# A nanobody against a Mesorhizobium OB domain protein

Our target is a transport-associated OB type 2 domain-containing protein from Mesorhizobium, possibly just one domain of it. The site is a patch of strands and loops, where hydrophobic side chains mix with charged ones.

Here is the target: MFRSAGGLILPLPVGARPTDAAGRELVYGIRPEHIRATAQGMPGTVTLLEATGSEIFAKVDCAGEEIACLFRERLPLKQGAQIRIEVDRACAHLFDAKTGRRM

And our starting binder, a 124-residue nanobody: QWQLVESGGGLVQAGGSLRLSCTASGRTFSRNRMGWYRQTAGNEREWVAYIRSSGRANYADSVKGRFTISRDNAKNTVYLQMNSLKPEDTAVYYCAAEDPNWSLIGRGGAPVSWGQGTPVTVSS

Modelled complex:
Amino acid sequence: MFRSAGGLILPLPVGARPTDAAGRELVYGIRPEHIRATAQGMPGTVTLLEATGSEIFAKVDCAGEEIACLFRERLPLKQGAQIRIEVDRACAHLFDAKTGRRM
Amino acid sequence: QWQLVESGGGLVQAGGSLRLSCTASGRTFSRNRMGWYRQTAGNEREWVAYIRSSGRANYADSVKGRFTISRDNAKNTVYLQMNSLKPEDTAVYYCAAEDPNWSLIGRGGAPVSWGQGTPVTVSS
């Protein structure tokens, strides 16, 4: 599991090896379109919404982490709404925090 | 690709201050997360700070409390105010732009575009 400084827990990306992460500070990366609203997801609060045609760009605060999401469905969201979101670990990646290199 | 140009580097005594600037050309970066990195001879670049489009910033532990990153989206410019400089801060400082199509969590970045660098020397 990946753990943020604020205590947010995310599933390790597919193919990530714990030995590659040993002794390193890491950045968890995922494209906003690979984050979905789900009933089983991690809880968060919507802090920003922008409708862009048939898509909704949202920023969601999860345990103090700002997470950008791009939802391709109409969702009845308002700023301040509670939502649950889930990352697709098959589309997630780790980056070396010091260098910015993808691992 | 963005063209990023750093300026403001130079020679300064320990305890002194410098303000670095980075201006983007070609396209606006109002939605981009922007960052500063630095590199000493023989080492990989290391992350110093980033600033989100909202203005929310984060810093490497080695510079926290001494450096401040800020942005002016109307001018396509990012700044790094460096106070209480130490000889260990001597490096070439690079501005970087993040791909706006990443949601990034953690202390660091994943840049896709870099400036040419501006050298900073802190004398003892």
């Amino acid at each position: 599991m990946f753990r943020s400084a604020g205590g947010l827990i995310l599933p390790l990306p597919v193919g990530a090896r714990p030995t590659d992460a040993a002794g390193r500070e890491l950045v968890y990366g995922i494209r906003p379109e690979h984050i979905r609203a789900t009933a089983q997801g991690m809880p968060g609060t919507v802090t920003l919404l922008e409708a862009t045609g048939s898509e909704i760009f949202a920023k969601v605060d999860c345990a103090g982490e700002e997470i950008a999401c791009l939802f391709r469905e109409r969702l009845p969201l308002k700023q301040g709404a509670q939502i649950r979101i889930e990352v697709d670990r098959a589309c997630a990646h780790l980056f070396d925090a010091k260098t910015g290199r993808r691992m | 690709q963005w063209q990023l140009v750093e300026s403001g580097g130079g020679l300064v005594q320990a305890g002194g201050s410098l303000r670095l600037s980075c201006t983007a050309s070609g396209r606006t970066f109002s939605r981009n997360r922007m960052g500063w990195y630095r590199q000493t001879a023989g080492n990989e670049r290391e992350w110093v700070a980033y600033i989100r489009s909202s203005g929310r910033a984060n810093y490497a532990d080695s510079v926290k409390g001494r450096f401040t990153i800020s942005r002016d989206n109307a001018k396509n410019t990012v700044y790094l105010q460096m106070n209480s400089l130490k000889p260990e801060d001597t490096a070439v400082y690079y501005c970087a732009a993040e791909d706006p199509n990443w949601s990034l969590i953690g202390r660091g970045g994943a840049p896709v575009s870099w400036g040419q660098g501006t050298p900073v020397t802190v004398s003892s």

Numbering is sequential along each chain and follows no antibody scheme. Every structure and binding outcome here is computed rather than measured. We build each mutant on the best design so far, the incumbent, and compare the two.

## N to D at position 101

Following this CDR3 edit, the complex shows essentially unchanged predicted binding. N101 only grazes target R31 and P32, and aspartate does likewise while also brushing I30. Its new charge forms no salt bridge with that arginine, and we keep N101.

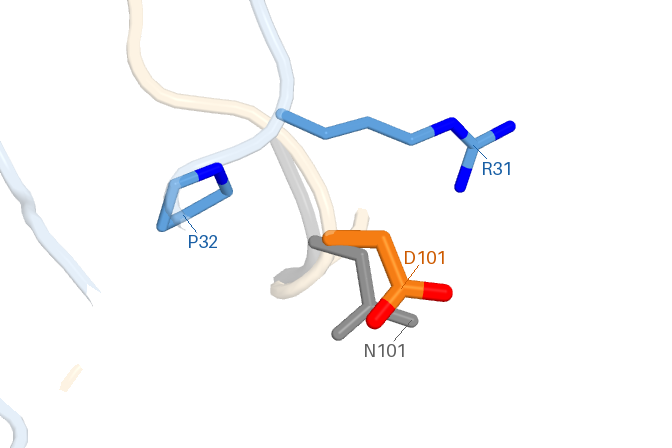
N to D at position 101 near target R31 and P32, with the old side chain gray, the new orange and the target blue. Here and below, any dashes link polar atoms that lie close in one sampled model; only those that persist from model to model count as bonds in the text.

## I to D at position 105

In this CDR3 mutant, predicted recognition of the target is poorer than in the incumbent. I105 rests against target L10, E65 and I67 and pairs backbones with Y28. The mutant cannot be placed reliably, but a charge plausibly suits this partly greasy, partly acidic spot badly.

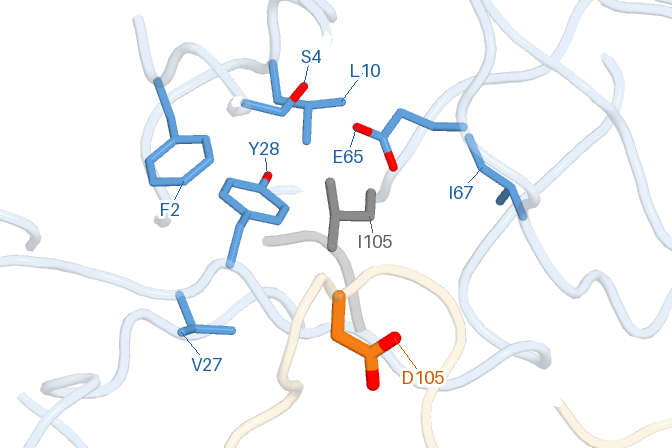
I to D at position 105, with target L10, Y28, E65 and I67.

## S to F at position 103, L to K at position 104

With these CDR3 edits introduced, predicted affinity falls. S103 hydrogen-bonds to the backbones of target I30 and A68, while L104 covers target V27. Added bulk or added charge could be responsible, and the mutant's placement is uncertain.

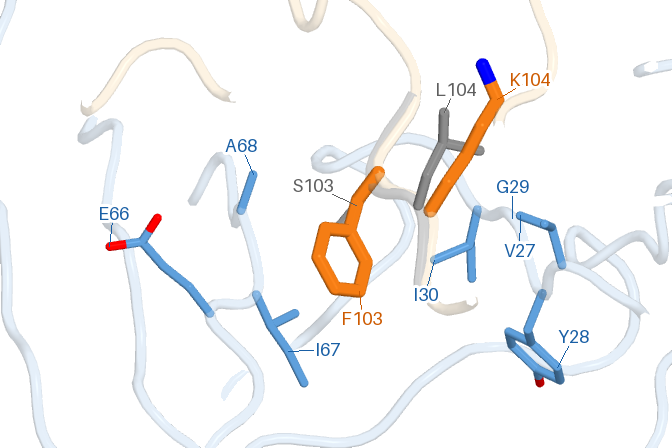
S to F at position 103 and L to K at position 104, with target V27, I30 and A68.

## R to T at position 56, S to T at position 103

With both threonines in place, the binder roughly matches the incumbent in the predictions. R56, in CDR2, hydrogen-bonds to the backbone of target G64. Threonine retains a hydroxyl at 103, but with the binding geometry unresolved, we cannot say which bonds survive. Neither edit is kept.

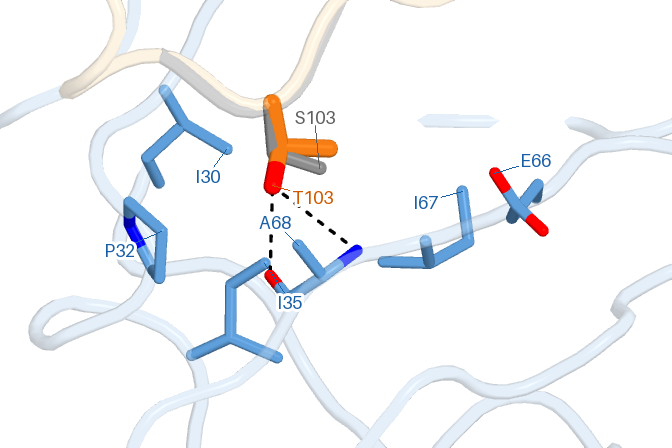
S to T at position 103, with target I30 and A68.

## I to R at position 105, G to A at position 108

These CDR3 edits likely make a looser binder than the incumbent, by prediction. Arginine puts a charge where I105 meets target I67, and alanine enlarges a glycine skimming target V27 and A97. The new contacts are uncertain.

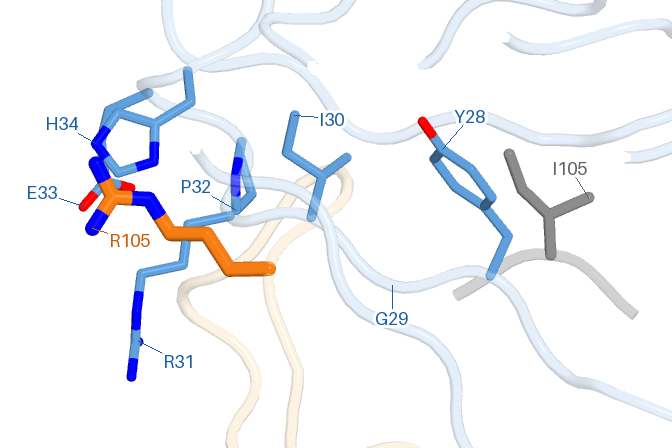
I to R at position 105, overlaid on the earlier design's pose, with target Y28 through H34.

## W to I at position 102

This CDR3 edit, compared with the incumbent, is predicted to enhance affinity. Tryptophan spreads across target G29, I30, R31, H93, F95 and R102; isoleucine keeps G29, I30 and F95. Binder Y37 and R107 gain packing against target T99 and E25, respectively. Perhaps the compact side chain lets the binder settle better. We carry I102 forward.

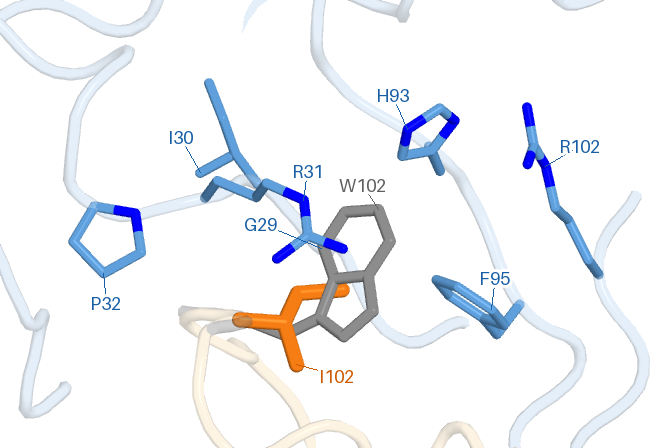
W to I at position 102, with target G29, I30 and F95.

## L to F at position 104

Following this edit, the complex shows impaired predicted binding. Phenylalanine keeps leucine's contact with target V27 and reaches F95, but binder I102 loses its own contact with that ring, and binder Y37 leaves target T99. The larger side chain may displace its neighbours.

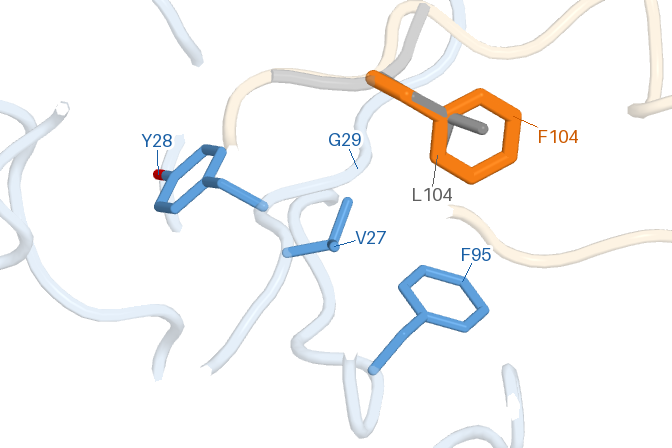
L to F at position 104, with target V27 and F95.

## I to W at position 102, S to N at position 103

In this mutant, modelled recognition is poorer than in the incumbent. Tryptophan regains target R31 and H93 but loses F95. Asparagine keeps serine's partners and adds target I67. Since tryptophan already ranks below isoleucine, we cannot single out asparagine.

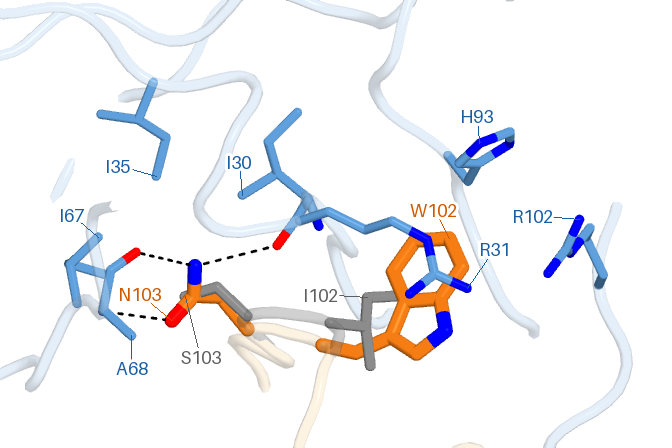
I to W at position 102 and S to N at position 103, with target I30, R31, A68 and H93.

## S to W at position 53, I to H at position 105

With these edits introduced, predicted affinity falls sharply. S53, in CDR2, lies just within reach of target K59, and I105 leans on target E65 and I67. No dependable arrangement emerges; tryptophan's bulk and histidine's polarity are both suspects.

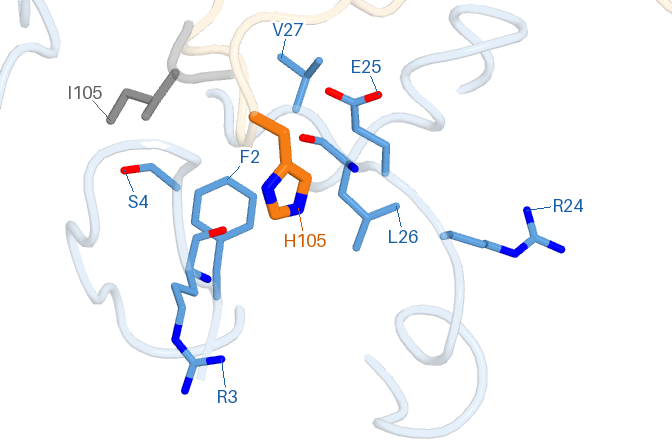
I to H at position 105, overlaid on the earlier design's pose, with target F2, S4 and V27.

## R to S at position 31, L to P at position 104

With this pair in place, the binder is predicted to underperform the incumbent badly. Binder R31, in CDR1, only brushes target F57, whereas L104 sits on target V27. Proline could distort CDR3's backbone pairing, though we lack a trustworthy structure to check.

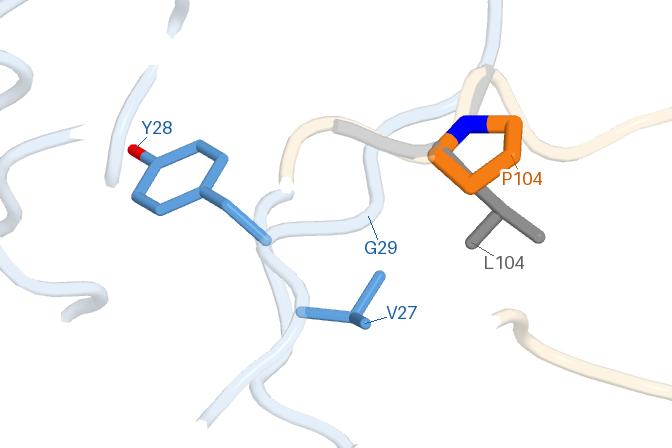
L to P at position 104, with target V27, Y28 and G29.

## S to H at position 103, P to K at position 111

These CDR3 edits are expected to make a far looser binder. Histidine may crowd serine's place beside target I30 and A68, while lysine replaces a rigid proline lying against target G100. Where either new side chain lands is unclear.

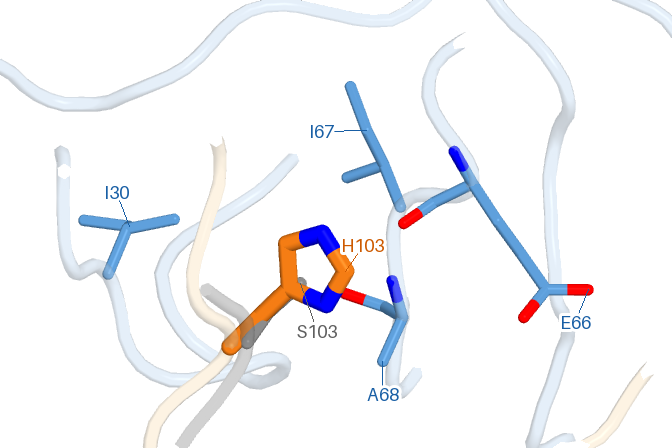
S to H at position 103, with target I30 and A68.

## R to S at position 52, V to D at position 112

This pair is predicted to enhance affinity over the incumbent. In CDR2, R52 by now only grazes target E65, whereas serine hydrogen-bonds to target E66. Binder R56 also gains a salt bridge with target D61. Position 112, in CDR3, makes no lasting contact either way. The contacts hint at CDR2, but neither edit is tested alone. Both go forward.

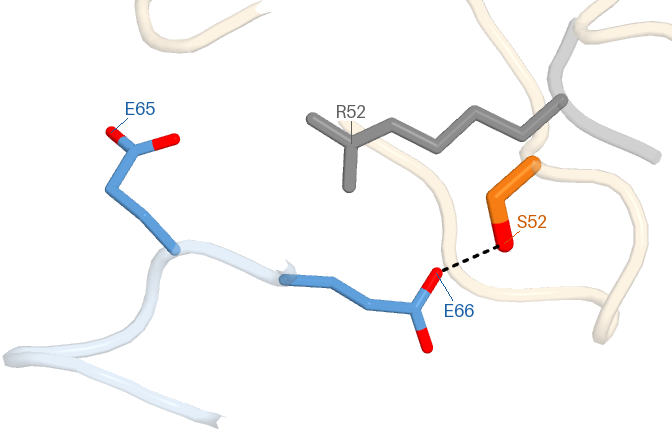
R to S at position 52, with target E65 and E66.

## G to R at position 109

Following this CDR3 edit, the complex shows severely impaired predicted binding. G109 lies close to target V27, F95, D96, A97 and G100. The mutant finds no convincing placement, possibly because arginine has no room there.

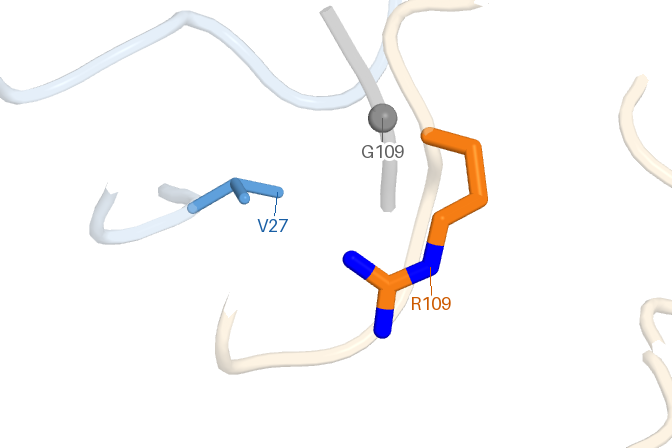
G to R at position 109, with target V27.

## S to N at position 103, L to T at position 104

In this mutant, predicted recognition is far poorer than in the incumbent. Asparagine again bonds to target I30 and A68. Threonine holds target V27 but loses F95, which leucine now reaches, and binder I105 stops packing against target Y28. Reduced hydrophobic cover may contribute, as may asparagine's size.

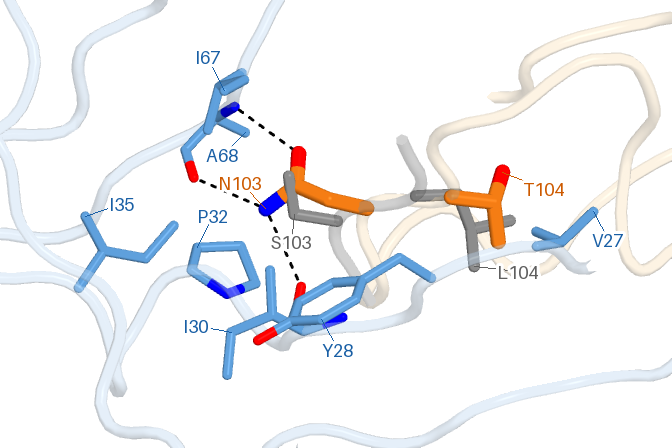
S to N at position 103 and L to T at position 104, with target V27, I30 and A68.

## A to T at position 57, E to S at position 98

With these edits introduced, in CDR2 and CDR3 respectively, predicted affinity rises greatly. Neither position touches the target steadily, before or after, so direct contacts do not explain it. Elsewhere, binder W47, I105 and P111 gain packing against target K98, F2 and G100, in that order, while binder I102 and L104 leave target F95. We keep both edits.

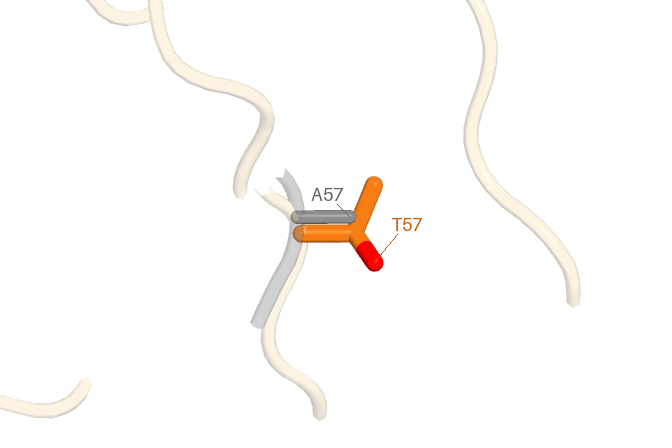
A to T at position 57, with no target residue close enough to draw.

## S to I at position 103

With isoleucine in place, the binder underperforms the incumbent in the predictions. It keeps the backbone pairing with target I30 and adds contact with P32 and I67, but loses serine's hydrogen bond to A68. CDR2 also loses bonds to target K59, D61 and E66. Extra packing apparently fails to compensate.

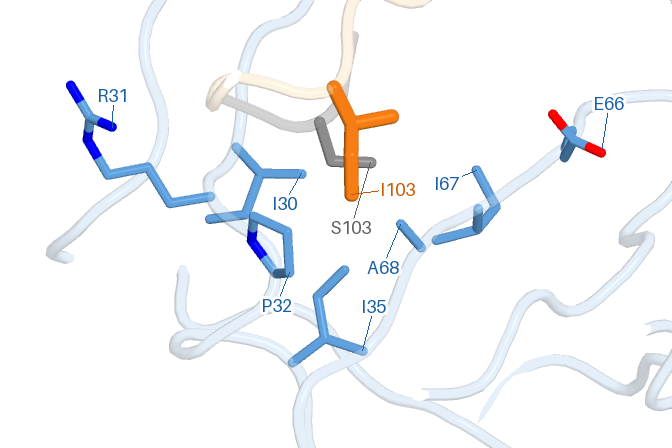
S to I at position 103, with target I30, P32, I67 and A68.

## I to Y at position 105

This edit is expected to make a much looser binder than the incumbent. Tyrosine retains target Y28 and I67 but gives up F2 and E65. Binder R56 and G106 lose their bonds to target E66 and E65, respectively. The ring seems a poor fit for isoleucine's niche.

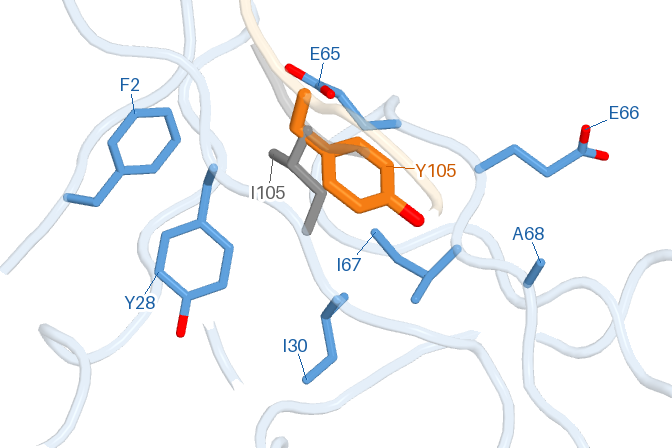
I to Y at position 105, with target F2, Y28, E65 and I67.

## S to W at position 103, G to F at position 108

This pair is predicted to reduce affinity greatly. Large rings replace the serine beside target I30 and A68 and the glycine near target V27 and A97. Crowding is plausible, although the modelled complex is too uncertain to show it.

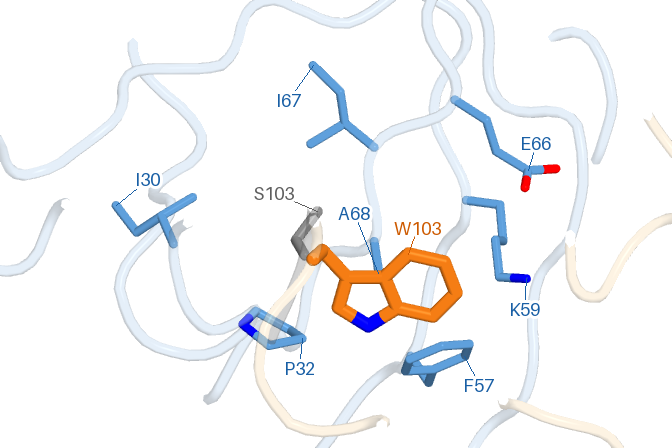
S to W at position 103, with target I30, F57 and A68.

## S to M at position 103, G to V at position 109

Following these edits, the complex shows impaired predicted binding. Methionine keeps the backbone pairing with target I30 but loses the hydrogen bond to A68. Valine loses glycine's light contacts with target V27, F95 and G100. Either edit could be responsible, and the incumbent stays.

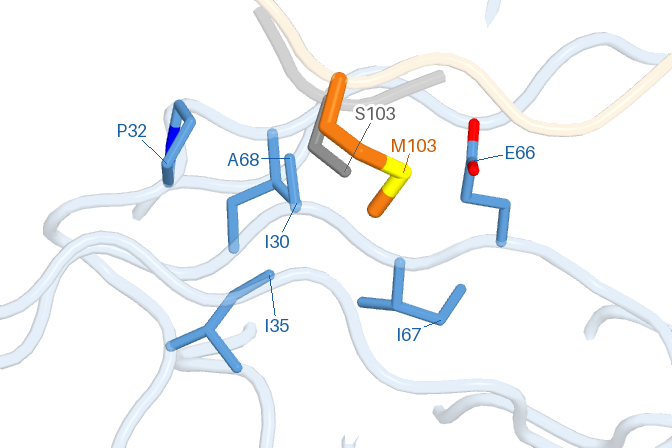
S to M at position 103, with target I30, I67 and A68.

## What this target wants

The best design overall is predicted to bind far better than the start: QWQLVESGGGLVQAGGSLRLSCTASGRTFSRNRMGWYRQTAGNEREWVAYISSSGRTNYADSVKGRFTISRDNAKNTVYLQMNSLKPEDTAVYYCAASDPNISLIGRGGAPDSWGQGTPVTVSS

It differs from the start by S52, T57, S98, I102 and D112.

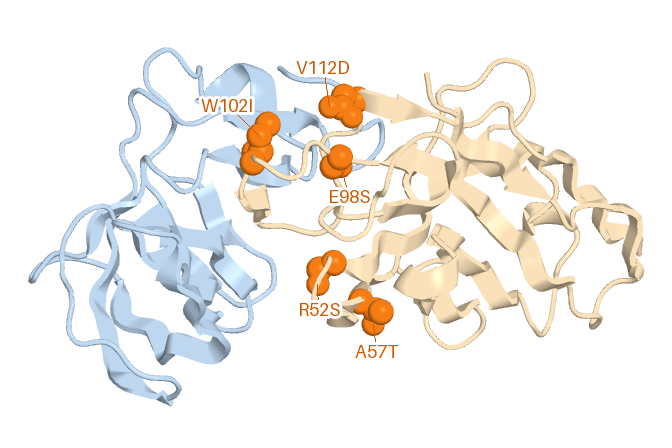
The whole final complex, with the target pale blue, the binder pale orange and the changed side chains as orange spheres.

The predictions favor a CDR3 that pairs its backbone with target I30 and Y28 through positions 103 and 105. They prefer aliphatic side chains at 102, 104 and 105, and a small hydroxyl at 103: serine, or possibly threonine.

Around that core, binder S53, S54 and R56 make polar contacts with target K59, D61 and E66. Binder R107 and framework E44 form salt bridges with target E25 and R101, respectively, and framework W47 holds target K98. Binder S52 with D112, and T57 with S98, are supported only as pairs.

The predictions argue against aromatic rings at 102, 104 or 105, charge at 105, bulk at 103, and large replacements for G109.